Engineer: What is the target, and where is its site?

Analyst: It is a DUF6972 domain-containing protein from Cyanophyceae, possibly just one domain of it. The site spans several strands and adjoining loops, including the chain's tail.

Engineer: The target sequence is: MQRLLQREGFVHVFNDEATMLRVAQAIIENGEFTGIIRNNERYGLYFASAIGYRIDINGSQIPLHYGEIKVTGDKYHVIPRTRPSQ
The starting antibody Fv is: VH: QVQLVQSGAEVKKPGASVKVSCRASGYLSLDDNISWVRQAPGQGLEWMGWISLDDRETDYSQKLQGRVTMTTDTSTNTVYMELRTLQSDDTAVYYCARSSSKGGVRGGGIPMDVWGQGTTVTVSS VL: DVVMTQSPLSLPVTLGQPASISCRSSQSRNEKYLPLFLNWFQQGPGQSPRRLIYKASNRASGVPDRFSGSGSGTDFTLKISRVEAEDVGVYYCMQNMQTPYTFGGGTKVEIK

In silico complex, binder last:
């Protein structure tokens, strides 16, 4: 996290692991297709409560309400965002 | 209301690099993406790639993979596109274009709702 | 890469008459979603492109209602109900479903 923040200027984090797992499951069950980027299918959902935060190098925090799964074969990676990848 | 202002025209020799800037005037959300699209003289539009402002994710056209790099400077609301190892068929007008998250959640956002004025890059020996 | 095939490539029209432009996609993966990612752009002479239609049938803000988009599956159409002098230019369909995003070859609309 700290190395990414120094290199990228910000980082996206889930509130906790339990939130990440609930978000992933919700998207698996009900996620909407939002495209194919670098051969990975993308699916996501909006959530009423913040599921995580974008934290910049200044310590500013923006709540994140969109969960996204990137799918390659049988594997997936879930990230919190403000909106779908485009 | 966002406007995209690009850097001025460039003349380059084969083998050189060019770095085109695209500065947003007005508000540019971290939710937005910037695409780069080029148009060779008398030809159609060719998508080069995009960069996501919120996590700096990029995807480049396979044709240009290895020669193109897109970067951001959030402090100045500027996106850069660098194209290396220029050849004569890289002669084109280069556009930046913003994709907006406004317009709904299904199918992602709305691509390329604001376009820069274009930057002419001429590659000649 | 997904190929977007437009026809015709050149479309001379008489002022006040309708125009119709076809776009077909080679998309085979997840193609049922393609209408959500099908866009039309207009480029007047010497100008930057501008967005006309998004998600197959939605007019962008400020686009006159004489422009309409339709289609399903992999076949799409842009129609101009009555062509005006300001409609001269090149029209491009574009898919943003799968990177690399791809444009059609363009259709040049001219007043004859």
């Amino acid at each position: 996290m700290q190395r990414l923040l120094q290199r990228e200027g910000f980082v996206h984090v889930f509130n906790d692991e339990a939130t990440m797992l609930r978000v992933a499951q919700a998207i698996i069950e009900n996620g909407e297709f939002t495209g194919i980027i670098r051969n990975n299918e993308r699916y996501g959902l909006y959530f009423a409560s913040a599921i995580g935060y974008r934290i910049d190098i200044n310590g500013s925090q923006i709540p994140l309400h969109y969960g996204e799964i990137k799918v390659t074969g049988d594997k997936y990676h879930v990230i919190p965002r403000t909106r779908p990848s485009q | 209301q966002v406007q995209l202002v690009q850097s001025g025209a460039e003349v380059k020799k084969p083998g050189a690099s060019v770095k085109v800037s695209c500065r947003a005037s007005g508000y540019l959300s971290l939710d937005d993406n910037i695409s780069w699209v080029r148009q060779a003289p008398g030809q159609g539009l060719e998508w080069m790639g995009w960069i996501s402002l919120d996590d700096r994710e990029t995807d480049y056209s396979q044709k240009l993979q290895g020669r193109v790099t897109m970067t951001t400077d959030t402090s100045t609301n500027t996106v850069y596109m660098e194209l290396r190892t220029l050849q004569s068929d890289d002669t084109a007008v280069y556009y930046c274009a913003r994709s907006s998250s406004k317009g709904g959640v299904r199918g992602g956002g709305i691509p390329m709702d604001v376009w820069g004025q274009g930057t002419t890059v001429t590659v000649s020996s | 890469d997904v190929v977007m095939t437009q026809s015709p490539l050149s479309l001379p029209v008489t002022l006040g008459q309708p125009a119709s432009i076809s776009c077909r996609s080679s998309q085979s993966r997840n193609e049922k979603y393609l209408p959500l990612f099908l866009n039309w752009f207009q480029q007047g002479p010497g100008q930057s492109p501008r967005r006309l239609i998004y998600k197959a049938s939605n007019r962008a803000s400020g686009v006159p209602d004489r422009f309409s988009g339709s289609g399903s599956g992999t076949d799409f159409t842009l129609k101009i109900s009555r062509v005006e002098a300001e409609d001269v230019g090149v029209y491009y369909c574009m898919q943003n479903m799968q990177t690399p995003y791809t444009f059609g070859g363009g259709t040049k609309v001219e007043i004859k």

Analyst: Numbering is sequential along each chain. Binder residues carry VH or VL, and all others belong to the target. Every structure and binding outcome here is computed, not measured.

Engineer: Is VH D54L with VL Y101S predicted to bind worse than the starting design?

Analyst: Yes, far worse, with no reliable pose. VH Asp54 forms salt bridges with Arg54 and Arg81, which leucine cannot make. VL Tyr101 hydrogen-bonds to the Gln86 backbone, probably beyond serine's reach. Either loss could matter.

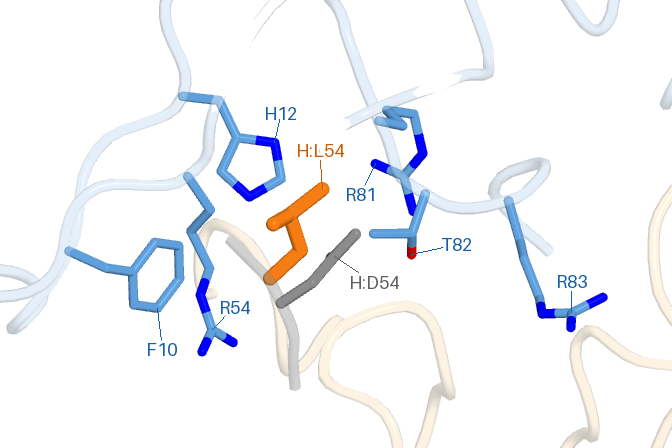
VH D54L near target Arg54 and Arg81, with the old side chain gray, the new one orange and target residues blue. These views use one predicted model apiece and draw its polar contacts as dashes; the text goes by what most predictions agree on, which may be fewer bonds.

Engineer: Up, down or flat: predicted binding after VH L30H, D55F and D59A with VL Y33R?

Analyst: Sharply down, and the pose is uncertain. In the parent sequence, VH Leu30 touches Arg54, VH Asp55 pairs with Arg81, VH Asp59 engages Arg38 and VL Tyr33 rests on Phe33. Removing acids and adding arginine may suit this arginine-rich site poorly.

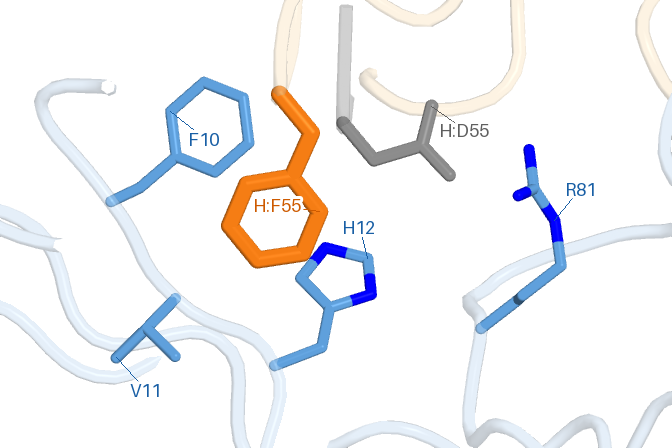
VH D55F, laid onto the earlier pose, near target Phe10 and Arg81.

Engineer: Is modelled binding lower or higher after VH L30Y, N33D and D55F with VL T99A?

Analyst: Lower. VH Tyr30 still touches Arg54, and VH Asp33 turns a hydrogen bond with Arg83 into a salt bridge. However, VH Phe55 trades its Arg81 salt bridge for packing, and VL Ala99 loses threonine's contacts with Ile37 and the Arg38 backbone. The losses apparently outweigh the gains.

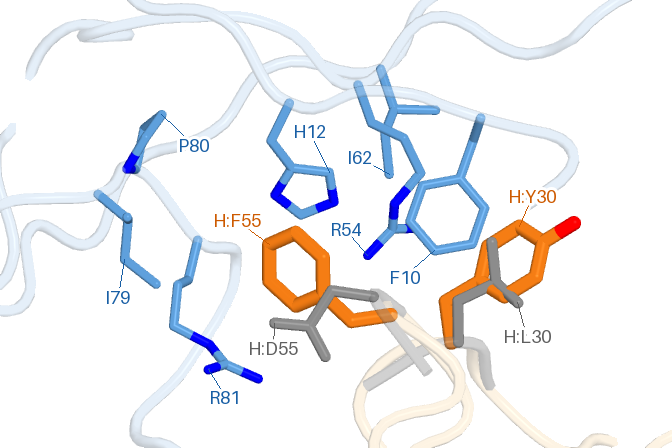
VH D55F and L30Y with target Phe10, His12, Arg54 and Arg81.

Engineer: Is VH S99Y with VL T99F expected to bind worse?

Analyst: Yes, much worse, with no dependable pose. VH Ser99 only grazes Gln86, while VL Thr99 lies along Ile36, Ile37 and Arg38. Large rings in place of these small residues may crowd the interface.

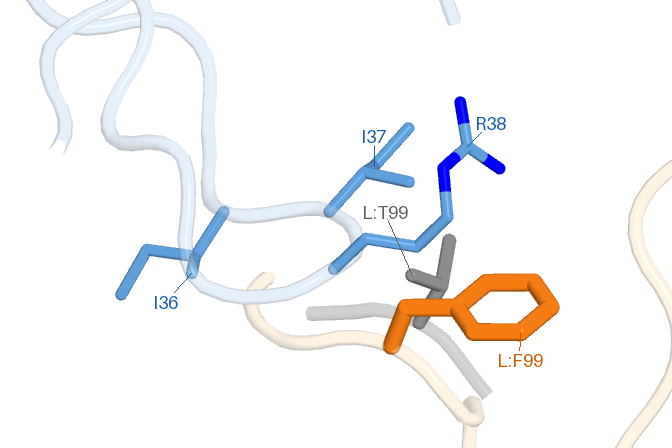
VL T99F beside target Ile36, Ile37 and Arg38.

Engineer: Up, down or flat in the prediction for VL R29G and F37G?

Analyst: Far down. VL Arg29 hydrogen-bonds to Asn39 and pairs with Glu41, and VL Phe37 covers Phe33 through Gly35. Neither glycine keeps a steady contact, so the mutant probably leaves this edge poorly held.

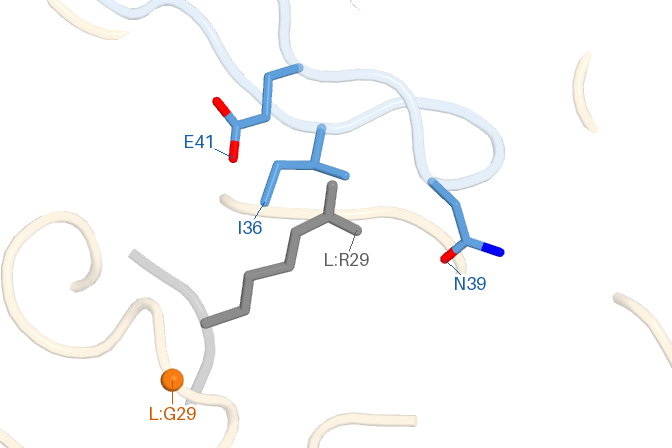
VL R29G near target Ile36, Asn39 and Glu41.

Engineer: Is predicted binding lower or higher with VH N33Q and VL T99I?

Analyst: Much lower, with no trustworthy pose. Glutamine's extra length could disturb the hydrogen bond from VH Asn33 to Arg83. Isoleucine lacks the hydroxyl of VL Thr99, which bonds to the Arg38 backbone. The effects cannot be separated here.

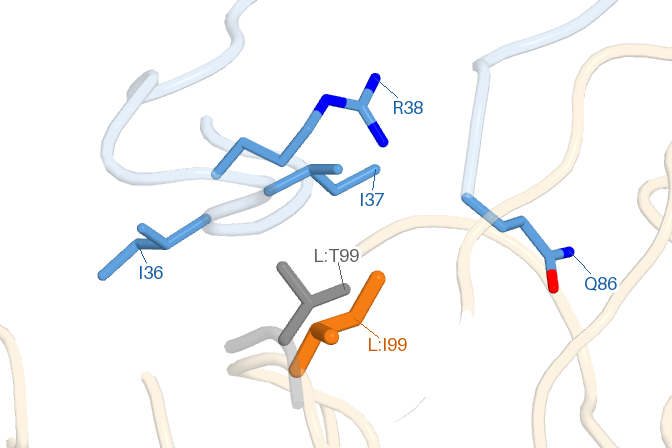
VL T99I beside target Ile36, Ile37 and Arg38.

Engineer: Do VH T58S and S101P make a worse predicted binder?

Analyst: No, it binds about the same. VH Ser58 keeps the hydrogen bond to Arg38, which uses the binder's backbone, and VH Pro101 sits against Arg83 as serine does. The parent sequence stays.

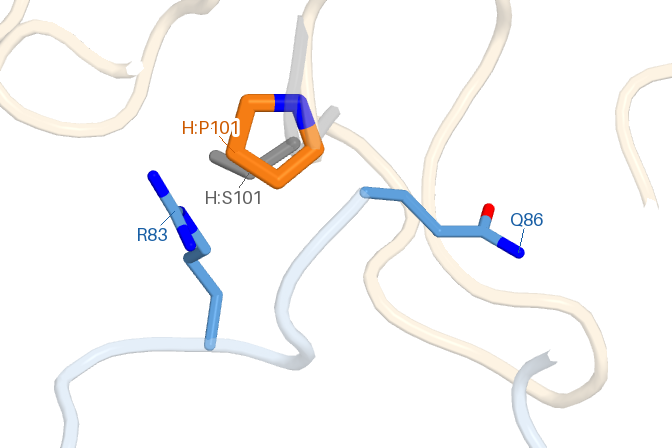
VH S101P near target Arg83 and Gln86.

Engineer: Up, down or flat: modelled binding after VH S52D and R106L with VL F37Y and M97A?

Analyst: Down. VH Asp52 turns hydrogen bonds with Arg81 and Arg83 into salt bridges, and VL Tyr37 bonds to the Phe33 backbone. But VH Leu106 nearly loses Glu32, VL Ala97 gives up methionine's packing on Phe33, and VH Trp50 leaves Gln86. The new polar bonds seem not to repay the lost packing.

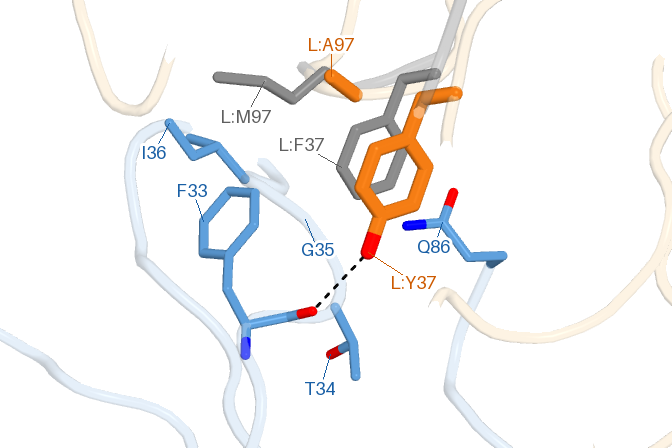
VL F37Y and M97A along target Phe33 through Ile36.

Engineer: Is expected binding lower or higher after VH D54E, S101L and I110Q with VL N30Y?

Analyst: Higher, so this becomes the parent sequence. The longer VH Glu54 keeps the Arg81 salt bridge, reaches His12 and hydrogen-bonds to Thr82. VH Leu101 lies against Arg83 and Gln86. VL Tyr30 extends asparagine's Phe33 contact to Ile36 and hydrogen-bonds to Glu41. VH position 110 has no steady contact either way. Better reach plausibly helps, but no mutation is isolated.

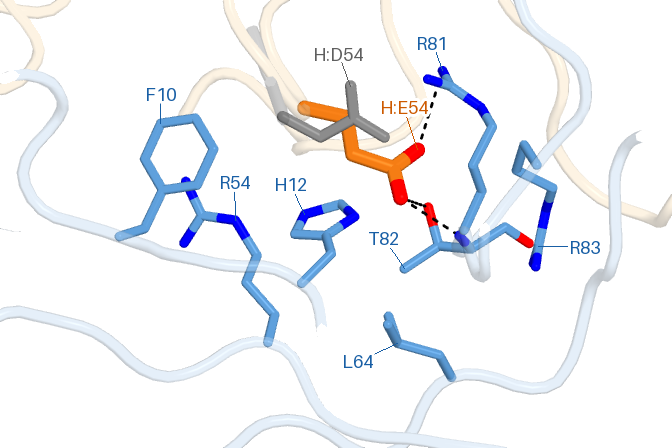
VH D54E among target His12, Arg54, Arg81, Thr82 and Arg83.

Engineer: Is VH P111V with VL F37W predicted to bind worse than this new parent sequence?

Analyst: No, it binds better, and both carry forward. VL Trp37 keeps Thr34 and exchanges Phe33 and Gly35 for Gln86. VH position 111 has no steady contact before or after. The VH Leu30 and Asp32 backbones gain hydrogen bonds to Arg83, so the benefit may be indirect.

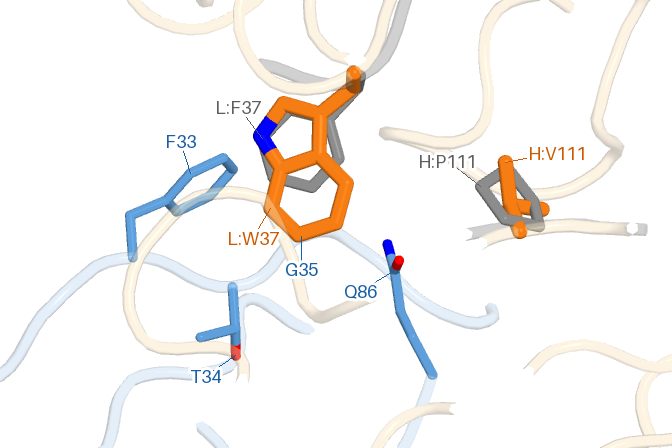
VL F37W and VH P111V with target Phe33, Thr34 and Gln86.

Engineer: Up, down or flat: computed binding after VH D55N and VL Y33F?

Analyst: Down. VH Asn55 stays on Phe10 but loses the Arg81 salt bridge, and VH Glu54 loses one with Arg83. VL Phe33 still packs on the target's Phe33. Losing charge with nothing in return is the likelier cause.

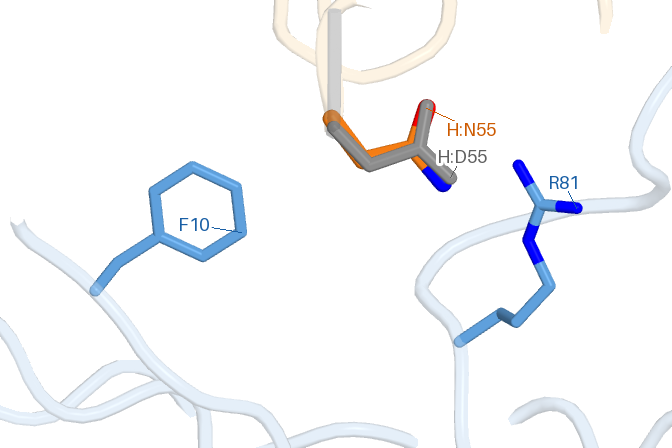
VH D55N near target Phe10 and Arg81.

Engineer: Is predicted binding lower or higher with VH L30Y and V105E plus VL Y30F and Y101I?

Analyst: Far lower. VH Tyr30 loses the backbone bond to Arg83. VH Glu105 abandons valine's packing on Glu32 and Tyr46, perhaps repelled by Glu32. VL Phe30 keeps its packing but cannot hydrogen-bond to Glu41, and VL Ile101 loses a faint Gln86 contact.

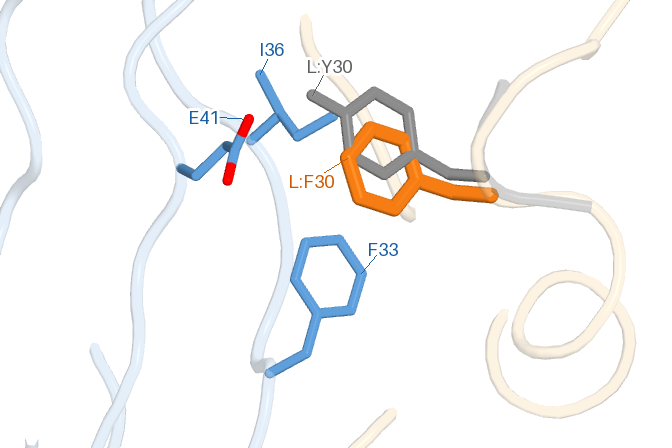
VL Y30F beside target Phe33, Ile36 and Glu41.

Engineer: Are VH D55F and G104Y expected to make binding worse?

Analyst: No, it is about the same, and neither is kept. VH Phe55 gives up the salt bridge but adds packing on His12, Ile79 and Arg81. VH Tyr104 rests on Pro84, which glycine only brushes. The added packing may offset the lost charge, as asparagine at VH position 55 apparently cannot.

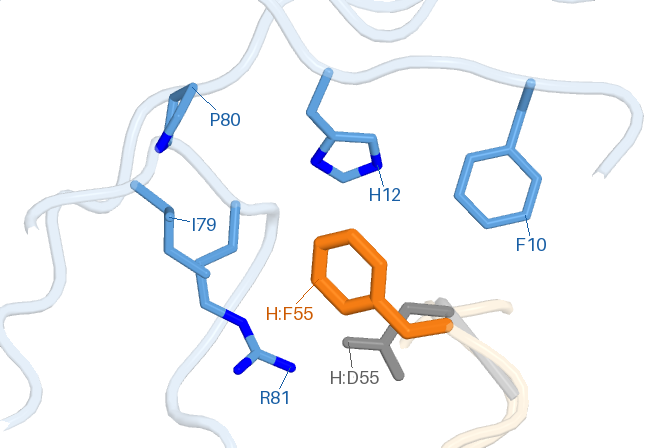
VH D55F among target Phe10, His12, Ile79 and Arg81.

Engineer: Up, down or flat in the prediction for VH E54D and VL Y101L?

Analyst: Down. VH Asp54 pairs with Arg81 and Arg83 just as glutamate does, but loses the hydrogen bonds to Thr82 and Arg54. VL Leu101 drops only a marginal Gln86 contact. This suggests VH position 54 needs length as well as charge.

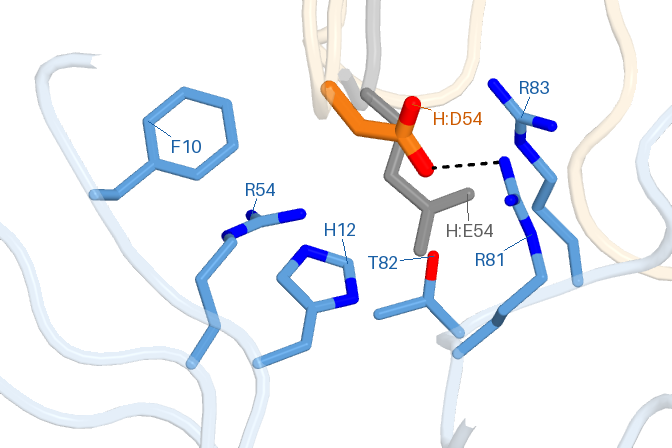
VH E54D near target Arg54, Arg81, Thr82 and Arg83.

Engineer: Is modelled binding lower or higher after VL T99I and Y101S?

Analyst: Neither; it is essentially the same, and the parent sequence stays. VL Ile99 loses the Arg38 hydrogen bond but keeps Ile37 packing and the backbone pairing with Ile36. VL Ser101 has little to lose, since tyrosine now hardly reaches Gln86. Their earlier poor showings may reflect their companion mutations or the older parent sequence.

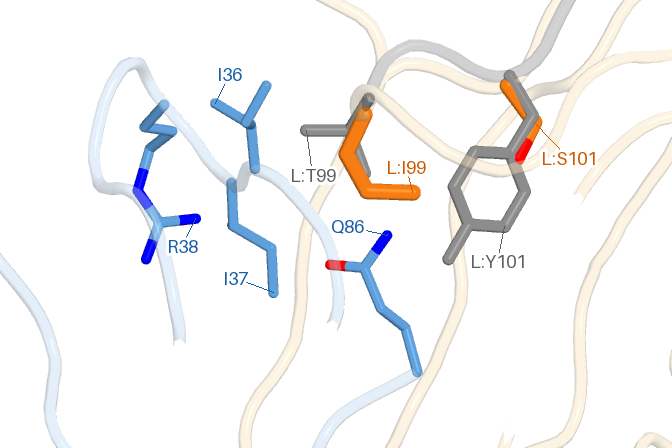
VL T99I and Y101S near target Ile36, Ile37, Arg38 and Gln86.

Engineer: Is VH N33Y with VL Y30L a worse predicted binder?

Analyst: Yes, by a wide margin. VH Tyr33 still bonds to Arg83 but loses asparagine's bond to the Gln86 backbone. Its neighbours lose contacts with Arg54, Thr82 and Arg83, suggesting crowding. VL Leu30 keeps tyrosine's packing partners but not the Glu41 hydrogen bond.

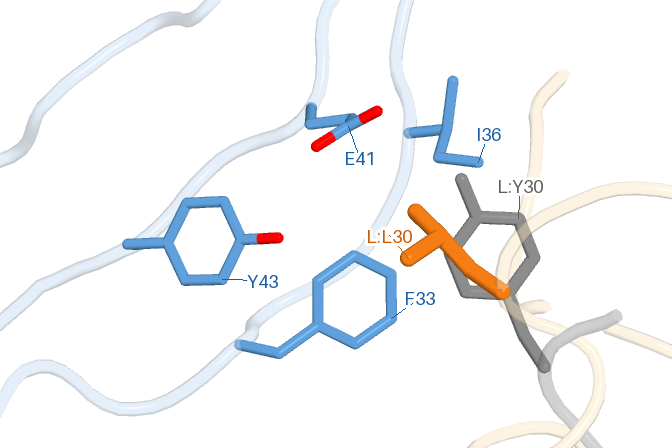
VL Y30L beside target Phe33, Ile36 and Glu41.

Engineer: Up, down or flat: predicted binding after VH R56L and VL W37F?

Analyst: Up, and both are kept. VH Leu56 loses arginine's salt bridge and other contacts with Glu8. VL Phe37 keeps Thr34 and returns from Gln86 to Phe33. The contacts do not clearly explain the gain. Since both directions of the VL swap accompany improvements, neither ring is shown to be preferable.

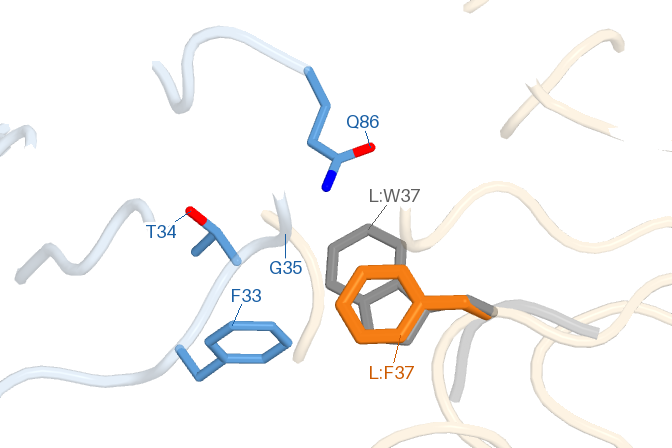
VL W37F near target Phe33, Thr34 and Gln86.

Engineer: Which design is best overall?

Analyst: That last mutant, which carries VH D54E, R56L, S101L, I110Q and P111V with VL N30Y. It has a confidently modelled interface and is predicted to bind far better than the start.

Its sequence is: VH: QVQLVQSGAEVKKPGASVKVSCRASGYLSLDDNISWVRQAPGQGLEWMGWISLEDLETDYSQKLQGRVTMTTDTSTNTVYMELRTLQSDDTAVYYCARSSLKGGVRGGGQVMDVWGQGTTVTVSS VL: DVVMTQSPLSLPVTLGQPASISCRSSQSRYEKYLPLFLNWFQQGPGQSPRRLIYKASNRASGVPDRFSGSGSGTDFTLKISRVEAEDVGVYYCMQNMQTPYTFGGGTKVEIK

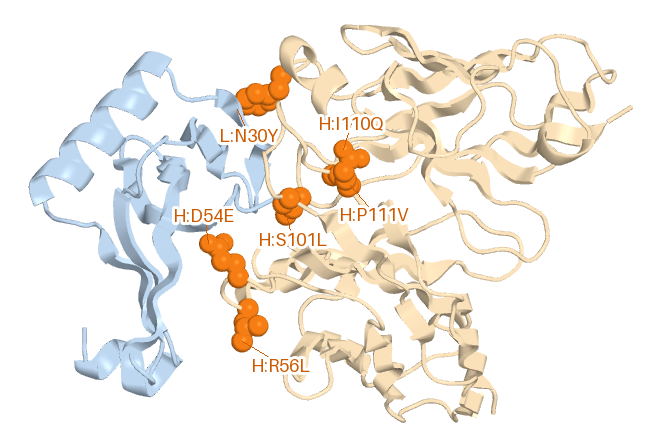
The final complex, with the target pale blue, the binder pale orange and side chains that differ from the start as orange spheres.

Engineer: What does this target want from a binder?

Analyst: Around Arg81, Thr82 and Arg83, the predictions favor a long acid at VH position 54, supported by VH Asp55, though phenylalanine there can be tolerated. They also favor compact VH Asn33 between Arg83 and Gln86, with VH Leu30 and Leu101 packing nearby. VH Glu57 and Asp59 pair with Arg38.

Along Phe33 through Ile37, they favor broad packing from VL Tyr33, Met97 and an aromatic at VL position 37. VL Tyr30 adds a hydroxyl for Glu41, and threonine or isoleucine at VL position 99 covers Ile37 while its backbone pairs with Ile36.

The changes to avoid, though all are seen only in combination, are removing acids without replacing their contacts, enlarging VH Asn33, placing an acid beside Glu32, and trimming VL packing residues to glycine or alanine.